User: The target is isoprenyl transferase from Actinomycetes.

Target sequence: MAVILDGNRRWAAEHRLPLFAAYRAGAVRVHELAGWCEQAGITFVTVWALSRDNLRRAPAVVRQITGAVTAGLQTMASTRRWRIRIIGAMDELRPEDARTLREITEQTRHIQGITLNVAVAYSGRDDIVSAVRSLIRSDGAGGGAVTEDRLARHLSTAGQPDVDLVIRTSGEQRLSGFMVWQVAEAELYFTDTAWPDFDHHSFDAALRWYHGRHRRFGR

Starting binder: MLKKLYELVLSAKNPEEFYERFNIFVDWADDNFDDDDFDEEEFSESMKELMALFEKLLAEEKESF

Predicted complex (target, then binder):
């Protein structure tokens, strides 16, 4: 499963709250999502937590947003229930945030159970380009044939299955470059609900819709 | 401009006033943070103080219920 977490700005405006309050609420919702996925038998979950646009703001504003996200992930890591991996351009974060995310990754790397991938400054095109560069480096000047399987082993999600279901919140009906390779055959579920309002009922509705399309024999 | 907008937000009496004034302050910062004369240290310190005010205003509102 993959989720594009959209609507924090809209949610903040509707509630007349600062944007960082929406990111706090959204972080609690990501924690709940991991629990819902565990109960549903979903073993790989990817969330798009921070876009590059989220990072192109005044540094102290960015600190508030990234602080809410990293605090939420630290809370999840402290439960020792789920493996947390970071994908995307972690080097575009402040050194402190990047260090915290690496510590979360290390703290949770050996946990059995679901894997939560958290995308930060992620671009699906950059993921593919980086995978090609990695493949070329591993093979030298004249390595073996370039195949889908070989390229997939160099993606940020190497060793994980392709995505079966993408959910996008807050009404936009596009992927915006999210996980371009991994979602090639995915079912796409779009909802008008903002991410902080995406509750267990919303999650169950998305899964029921997905199973109706695959008649319970999907991936 | 920073000092004037900071004082405007600091004078907020409740979370709704804070929200409206804080957005003006942040929008100004987002439009100006690349300017050579933008004082990032002053802005960062102001943000810390405004976050503390926000938490205080939320606590006071909860005590009213």
């Amino acid at each position: 499963m993959a989720v594009i977490l959209d609507g924090n700005r809209r949610w903040a405006a509707e509630h007349r709250l600062p944007l960082f309050a929406a990111y706090r609420a959204g972080a609690v919702r990501v924690h709940e999502l991991a629990g819902w996925c565990e109960q549903a038998g979903i073993t790989f979950v990817t969330v798009w937590a921070l876009s590059r646009d989220n990072l192109r703001r005044a540094p102290a504003v960015v600190r508030q947003i990234t602080g809410a996200v990293t605090a939420g992930l630290q809370t999840m890591a402290s439960t020792r229930r789920w493996r947390i991996r970071i994908i995307g351009a972690m080097d575009e974060l402040r050194p402190e945030d990047a260090r915290t995310l690496r510590e979360i990754t290390e703290q949770t790397r050996h946990i059995q159970g679901i894997t939560l991938n958290v995308a930060v400054a992620y671009s699906g095109r950059d993921d593919i380009v980086s995978a090609v560069r990695s493949l070329i480096r591993s093979d030298g000047a004249g390595g073996g044939a370039v195949t889908e399987d070989r390229l997939a082993r160099h993606l940020s999600t190497a060793g994980q299955p392709d995505v079966d279901l993408v959910i996008r919140t807050s009404g936009e009906q596009r992927l915006s470059g999210f996980m371009v390779w991994q979602v090639a055959e995915a079912e796409l579920y779009f909802t008008d609900t903002a991410w902080p309002d995406f509750d267990h009922h919303s999650f169950d509705a998305a899964l029921r819709w997905y199973h109706g399309r695959h008649r319970r024999f999907g991936r | 401009m920073l000092k004037k907008l900071y004082e405007l937000v600091l004078s907020a009496k409740n979370p709704e006033e804070f929200y409206e004034r804080f957005n003006i302050f942040v929008d100004w910062a987002d439009d100006n943070f690349d300017d050579d004369d933008f004082d990032e240290e002053e802005f960062s310190e102001s943000m810390k103080e405004l976050m503390a005010l926000f938490e205080k205003l939320l606590a006071e509102e909860k005590e009213s219920f």

Advisor: All structures and binding outcomes here are computed predictions, not measurements.

User: Is F33M likely to hurt the interaction with the target?

Advisor: No, the predicted interaction stays about the same. Phe33, in a binder loop, rests against the target's Arg57, Ala58 and Pro59. Methionine loses Pro59 but keeps the others, so a long nonpolar chain seems an adequate substitute. The starting design remains the current lead.

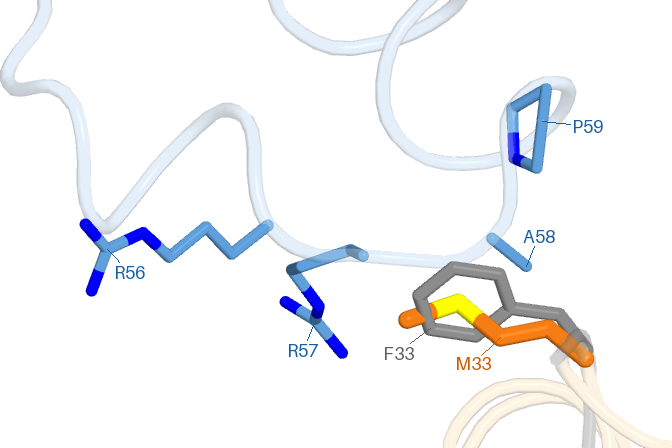
F33M beside the target's Arg57, Ala58 and Pro59, with the old side chain gray, the new one orange and target residues blue. The close-ups each come from a single predicted structure, whose polar contacts are dashed; the text counts only contacts that most of the models share.

User: Should E16D go into the affinity-maturation round?

Advisor: Yes, it is predicted to boost binding. In the binder's second helix, Glu16 lies against the target's Arg16 and forms a salt bridge with it. The shorter aspartate keeps only the bridge, while the binder's Glu20 takes up the packing. That arrangement may suit the arginine better. E16D joins the current lead.

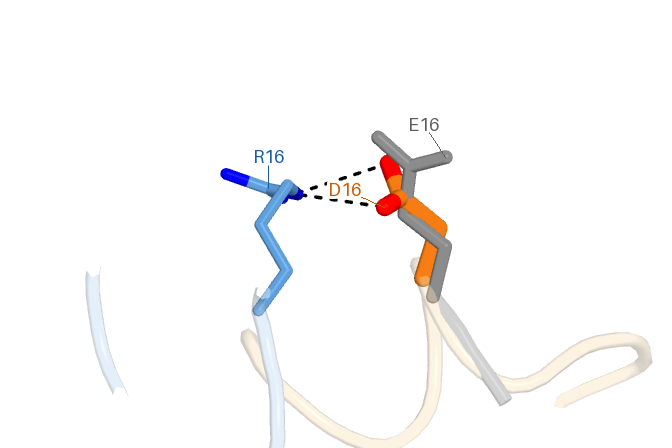
E16D beside the target's Arg16.

User: What happens to binding when the binder carries D16Y and Y19Q?

Advisor: Predicted binding deteriorates sharply, and the model cannot place the binder reliably. Tyr16 lacks the charge that pairs with the target's Arg16, and Gln19 lacks the ring that lies on the target's Arg16 and Leu17. Either loss could matter, and neither edit is kept.

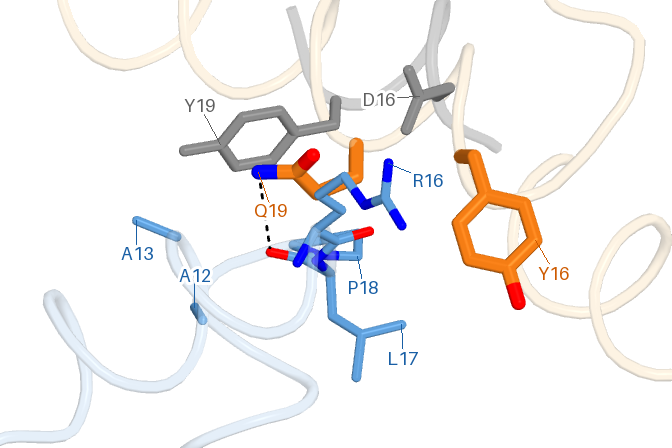
D16Y and Y19Q near the target's Arg16, Leu17 and Pro18.

User: Is Y19I harmful or helpful?

Advisor: Harmful, according to the prediction, and the binder's position becomes uncertain. Isoleucine is hydrophobic, but its short, branched shape probably cannot cover the target's Arg16 and Leu17 as a flat ring does. The current lead keeps Tyr19.

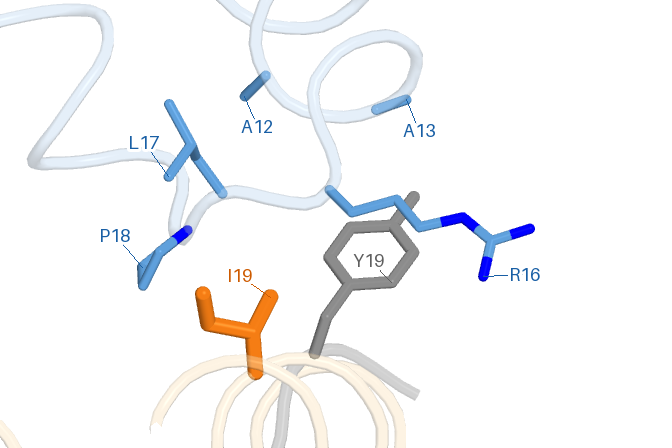
Y19I near the target's Arg16, Leu17 and Pro18.

User: Should D30S with S64A be avoided?

Advisor: Yes, predicted binding drops steeply, with no dependable docking. Asp30, in the binder's second helix, packs and forms a salt bridge with the target's Arg57, and hydrogen-bonds to the backbone of its Ala58. Serine is shorter and uncharged. The binder's Ser64 has no lasting target contact, so D30S is the likelier cause, though it is not tested alone. Both are dropped.

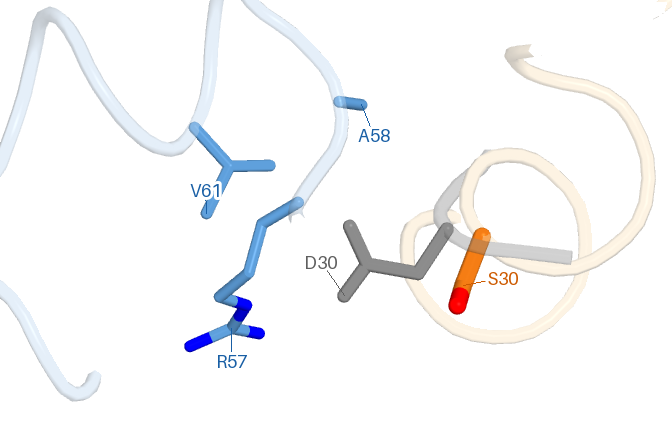
D30S laid onto the earlier design's pose, near the target's Arg57, Ala58 and Val61.

User: Are F22K and F43V likely to hurt the interaction?

Advisor: Yes, they are predicted to hurt it badly, leaving no trustworthy arrangement. The binder's Phe22 sits on the target's Pro18 and Phe20, while Phe43, in its third helix, covers the target's Ala58, Ala60 and Val61. Putting a charge on one nonpolar patch and shrinking the side chain on the other could both be costly. Neither is kept.

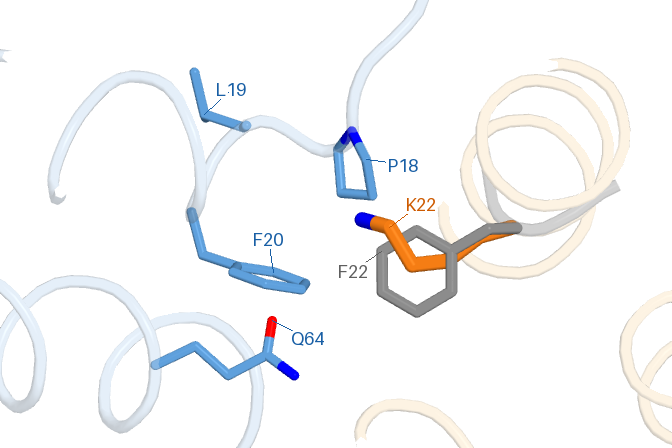
F22K laid onto the earlier design's pose, near the target's Pro18, Phe20 and Gln64.

User: Should M51Q go into affinity maturation?

Advisor: Yes, the predicted boost is large. Met51, in the binder's third helix, touches the target's Phe20 and Gln64. Glutamine still meets Phe20, and its amide hydrogen-bonds to Gln64. The binder's Met47 also gains a backbone hydrogen bond with Gln64, and its Phe54 reaches the target's Ala21. A polar tip on a similarly long chain seems to suit this partly polar spot. M51Q enters the current lead.

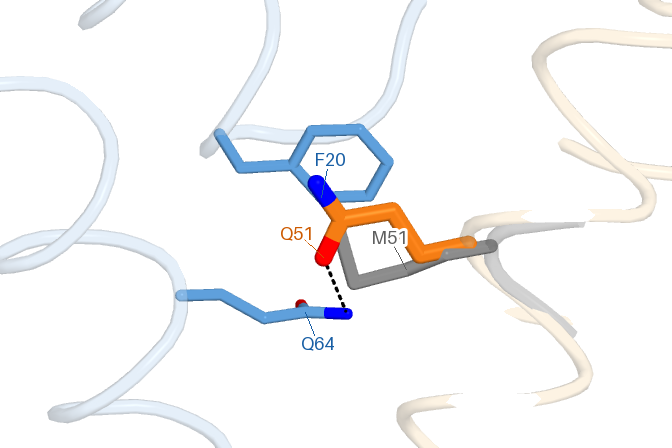
M51Q beside the target's Phe20 and Gln64.

User: What happens to binding with Y19F and A29S?

Advisor: It is expected to deteriorate greatly. The binder's Phe19 keeps the target's Arg16 and Leu17 and adds Ala13, while Ser29 only grazes the target, much as Ala29 does. Elsewhere, the binder's Asp30 loses its packing on Arg57 and its hydrogen bond to Ala58, and Phe33 leaves the target's Pro59. Those losses may matter, but cannot be traced to either edit. Both are discarded.

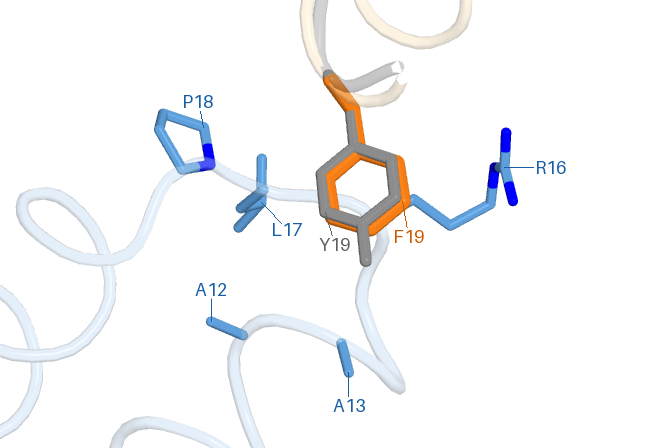
Y19F near the target's Ala13, Arg16 and Leu17.

User: Is F33V harmful or helpful?

Advisor: Harmful, the model suggests. Of the target's Arg57, Ala58 and Pro59, valine reaches only Ala58. Since methionine is tolerated here, reach probably matters more than aromaticity. Phe33 stays.

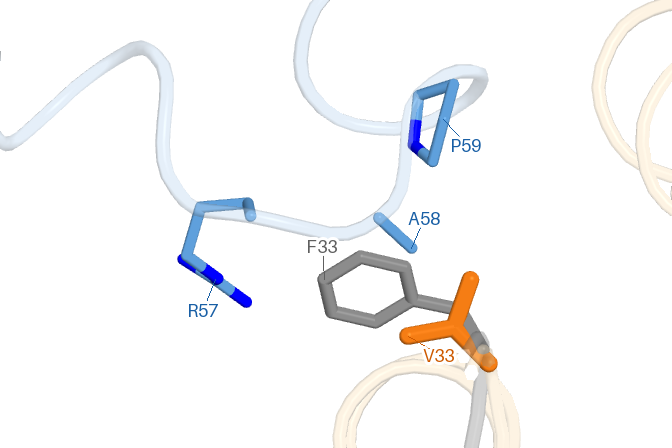
F33V beside the target's Arg57, Ala58 and Pro59.

User: Should V26G with F33D be avoided?

Advisor: Yes, computed binding falls heavily, and no clear binding position emerges. Glycine removes the binder side chain that touches the target's Val61 and may loosen the second helix. Aspartate replaces the ring on the target's Arg57, Ala58 and Pro59 with a short, charged group. Their effects cannot be separated, and neither is adopted.

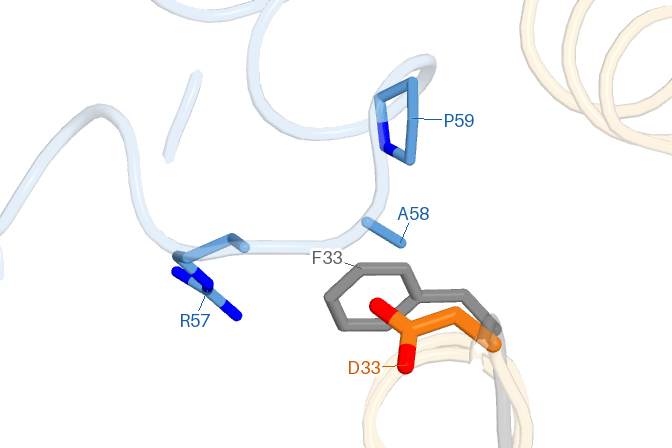
F33D laid onto the earlier design's pose, near the target's Arg57, Ala58 and Pro59.

User: Are F22L and F54D likely to hurt the interaction?

Advisor: Yes, the predicted harm is severe, and the placement is unreliable. Both binder rings lie on the target's Pro18 and Phe20, with Phe54 also covering Leu17 and Ala21. Leucine offers less flat surface, and aspartate brings charge to a greasy patch, so the pair probably undoes this hydrophobic cluster. The current lead is unchanged.

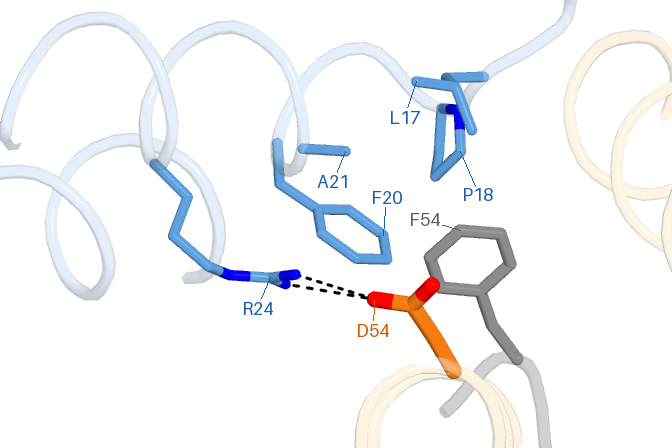
F54D near the target's Leu17, Pro18, Phe20 and Ala21.

User: Should E20D and F22Y go into affinity maturation?

Advisor: Yes, together they are predicted to strengthen binding. The binder's Asp20 keeps the salt bridge to the target's Arg16 but stops packing on it. Tyr22 stays on the target's Pro18 and Phe20 and adds packing and a hydrogen bond with Gln64. The binder's Phe18 and Tyr19 gain contact with Phe20 and Pro18 respectively, its Val26 moves from Val61 to Ala60, and its Asp30 lets go of Arg57. The gain may reflect this wider resettling. Both edits join the current lead.

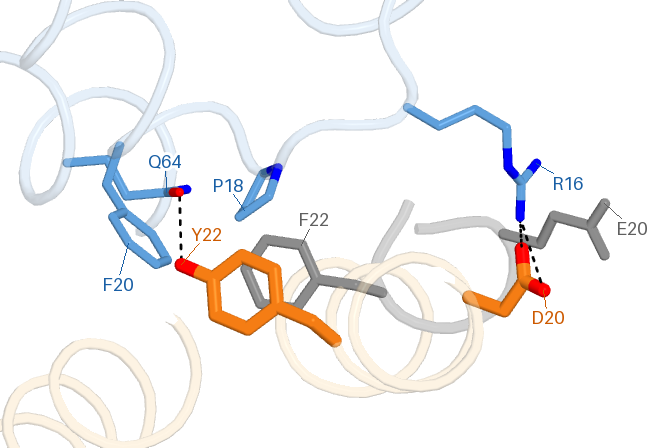
E20D and F22Y with the target's Arg16, Pro18, Phe20 and Gln64.

User: What happens to binding with Y22L and F43W?

Advisor: Predicted binding becomes much weaker, with no convincing fit. Leucine gives up the binder's ring on the target's Pro18 and Phe20 and its hydrogen bond to Gln64. Tryptophan may be too bulky where the binder's Phe43 now meets the target's Ala60 and Arg63. Either could be responsible, and both are rejected.

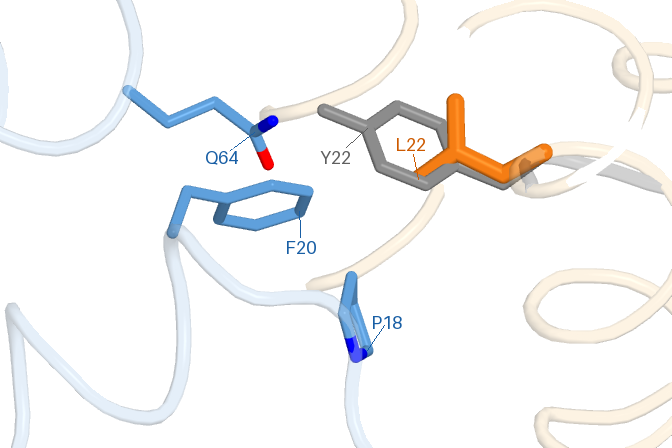
Y22L laid onto the earlier design's pose, near the target's Pro18, Phe20 and Gln64.

User: Is Y22F with F33H harmful or helpful?

Advisor: Harmful, by the prediction. The binder's Phe22 keeps the target's Pro18 and Phe20 but loses Gln64. His33 touches the target's Arg57, Ala58 and Pro59, where Phe33 now meets only Pro59. The binder's Asp30 regains Arg57, but the recent gains of its Phe18 and Tyr19 vanish, suggesting a return to the earlier seating. Neither edit is carried forward.

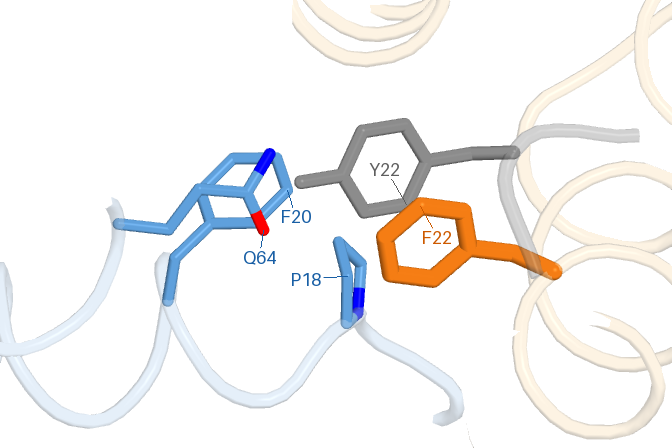
Y22F beside the target's Pro18, Phe20 and Gln64.

User: Should F18R with Q51N be avoided?

Advisor: Yes, modelled binding drops a long way, and the binder shifts. Its Phe18 lies on the target's Pro18 and Phe20, whereas Arg18 finds no stable partner. Asn51 keeps Phe20 and makes a hydrogen bond to Gln64 that Gln51 by now lacks. However, the binder's Asp20 loses its bridge to Arg16, and Tyr22 leaves Phe20. Losing the Phe18 ring is a plausible but unproven cause. The current lead stands.

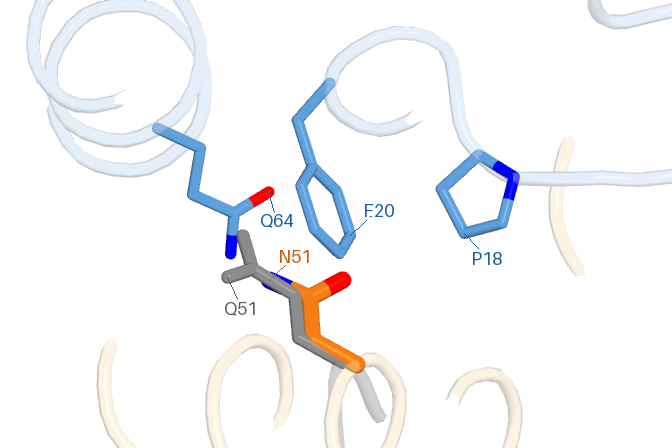
Q51N near the target's Pro18, Phe20 and Gln64, with the old binder laid onto the new pose.

User: Are S44D and F54Y likely to hurt the interaction?

Advisor: No, they are predicted to help. In the binder's third helix, Ser44 hydrogen-bonds to the target's Arg63, while Asp44 forms salt bridges with both Arg63 and Arg94. Tyr54 preserves the ring's contacts with the target's Pro18, Phe20 and Ala21. The binder's Phe33 also reaches Arg63, and its Gln51 hydrogen-bonds to the target's Arg24. The charge pairing is an appealing explanation, though neither edit is isolated. Both enter the current lead.

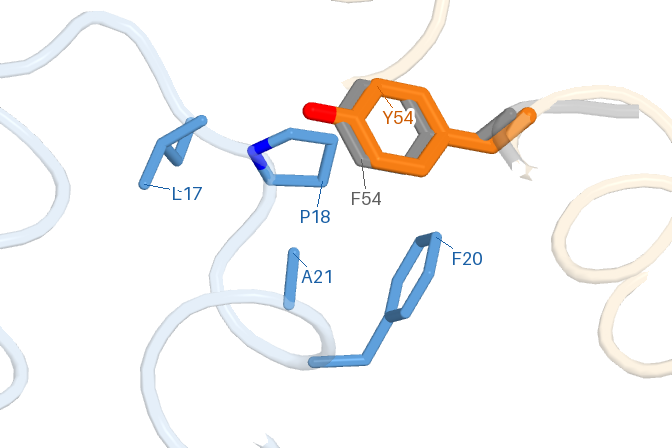
F54Y beside the target's Pro18, Phe20 and Ala21.

User: Should Y22F alone go into affinity maturation?

Advisor: It is optional, as predicted binding is about unchanged. The binder's Phe22 loses the hydrogen bond to the target's Gln64 but still lies against Pro18, Phe20 and Gln64. The ring therefore seems to matter more than the hydroxyl. That casts suspicion on F33H in the earlier pairing, although the background differs. Tyr22 stays.

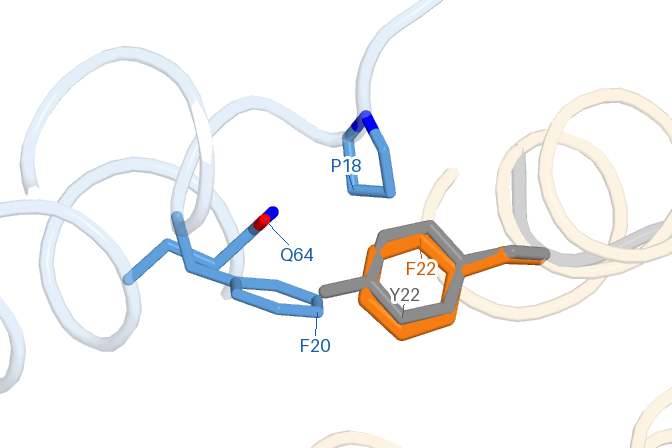
Y22F with the target's Pro18, Phe20 and Gln64.

User: Which design comes out best, and what does this target want?

Advisor: The best carries E16D, E20D, F22Y, S44D, M51Q and F54Y. It has a confidently modelled interface and is predicted to bind far better than the start.

Final binder: MLKKLYELVLSAKNPDEFYDRYNIFVDWADDNFDDDDFDEEEFDESMKELQALYEKLLAEEKESF

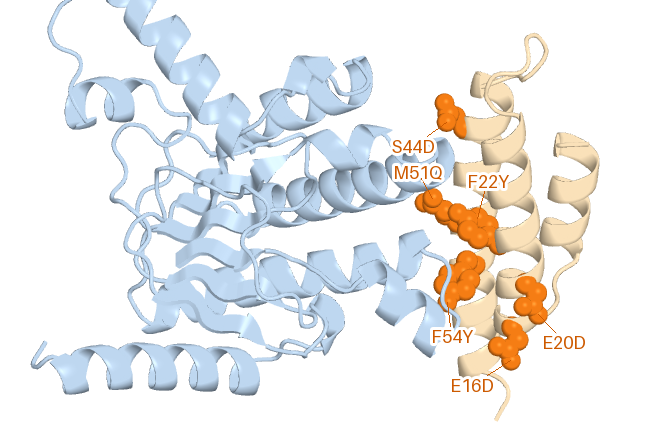
The final complex, with the target pale blue, the binder pale orange and side chains that differ from the start as orange spheres.

The predictions favor aromatic rings at binder positions 18, 19, 22 and 54, covering the target's surface from Arg16 to Ala21, especially Pro18 and Phe20. Either phenylalanine or tyrosine serves at 22. Near the target's Pro59 and Ala60, they favor a large nonpolar side chain at binder position 33, and keeping Val26, Asp30 and Phe43, though those three are changed only in pairs.

Around these patches, they favor acids facing the target's arginines: the binder's Asp16 and Asp20 at Arg16, Glu40 at Arg63, Asp44 at Arg63 and Arg94, and Glu55 at Arg24. Glutamine at binder position 51 gives the largest predicted gain, pairing contact on the target's Phe20 with a polar tip.

They disfavor small branched replacements at 19 and 33 and, on the evidence of paired edits, leucine at 22, tryptophan or valine at 43, removal of the acids at 16 and 30, and charges in place of the contacting rings.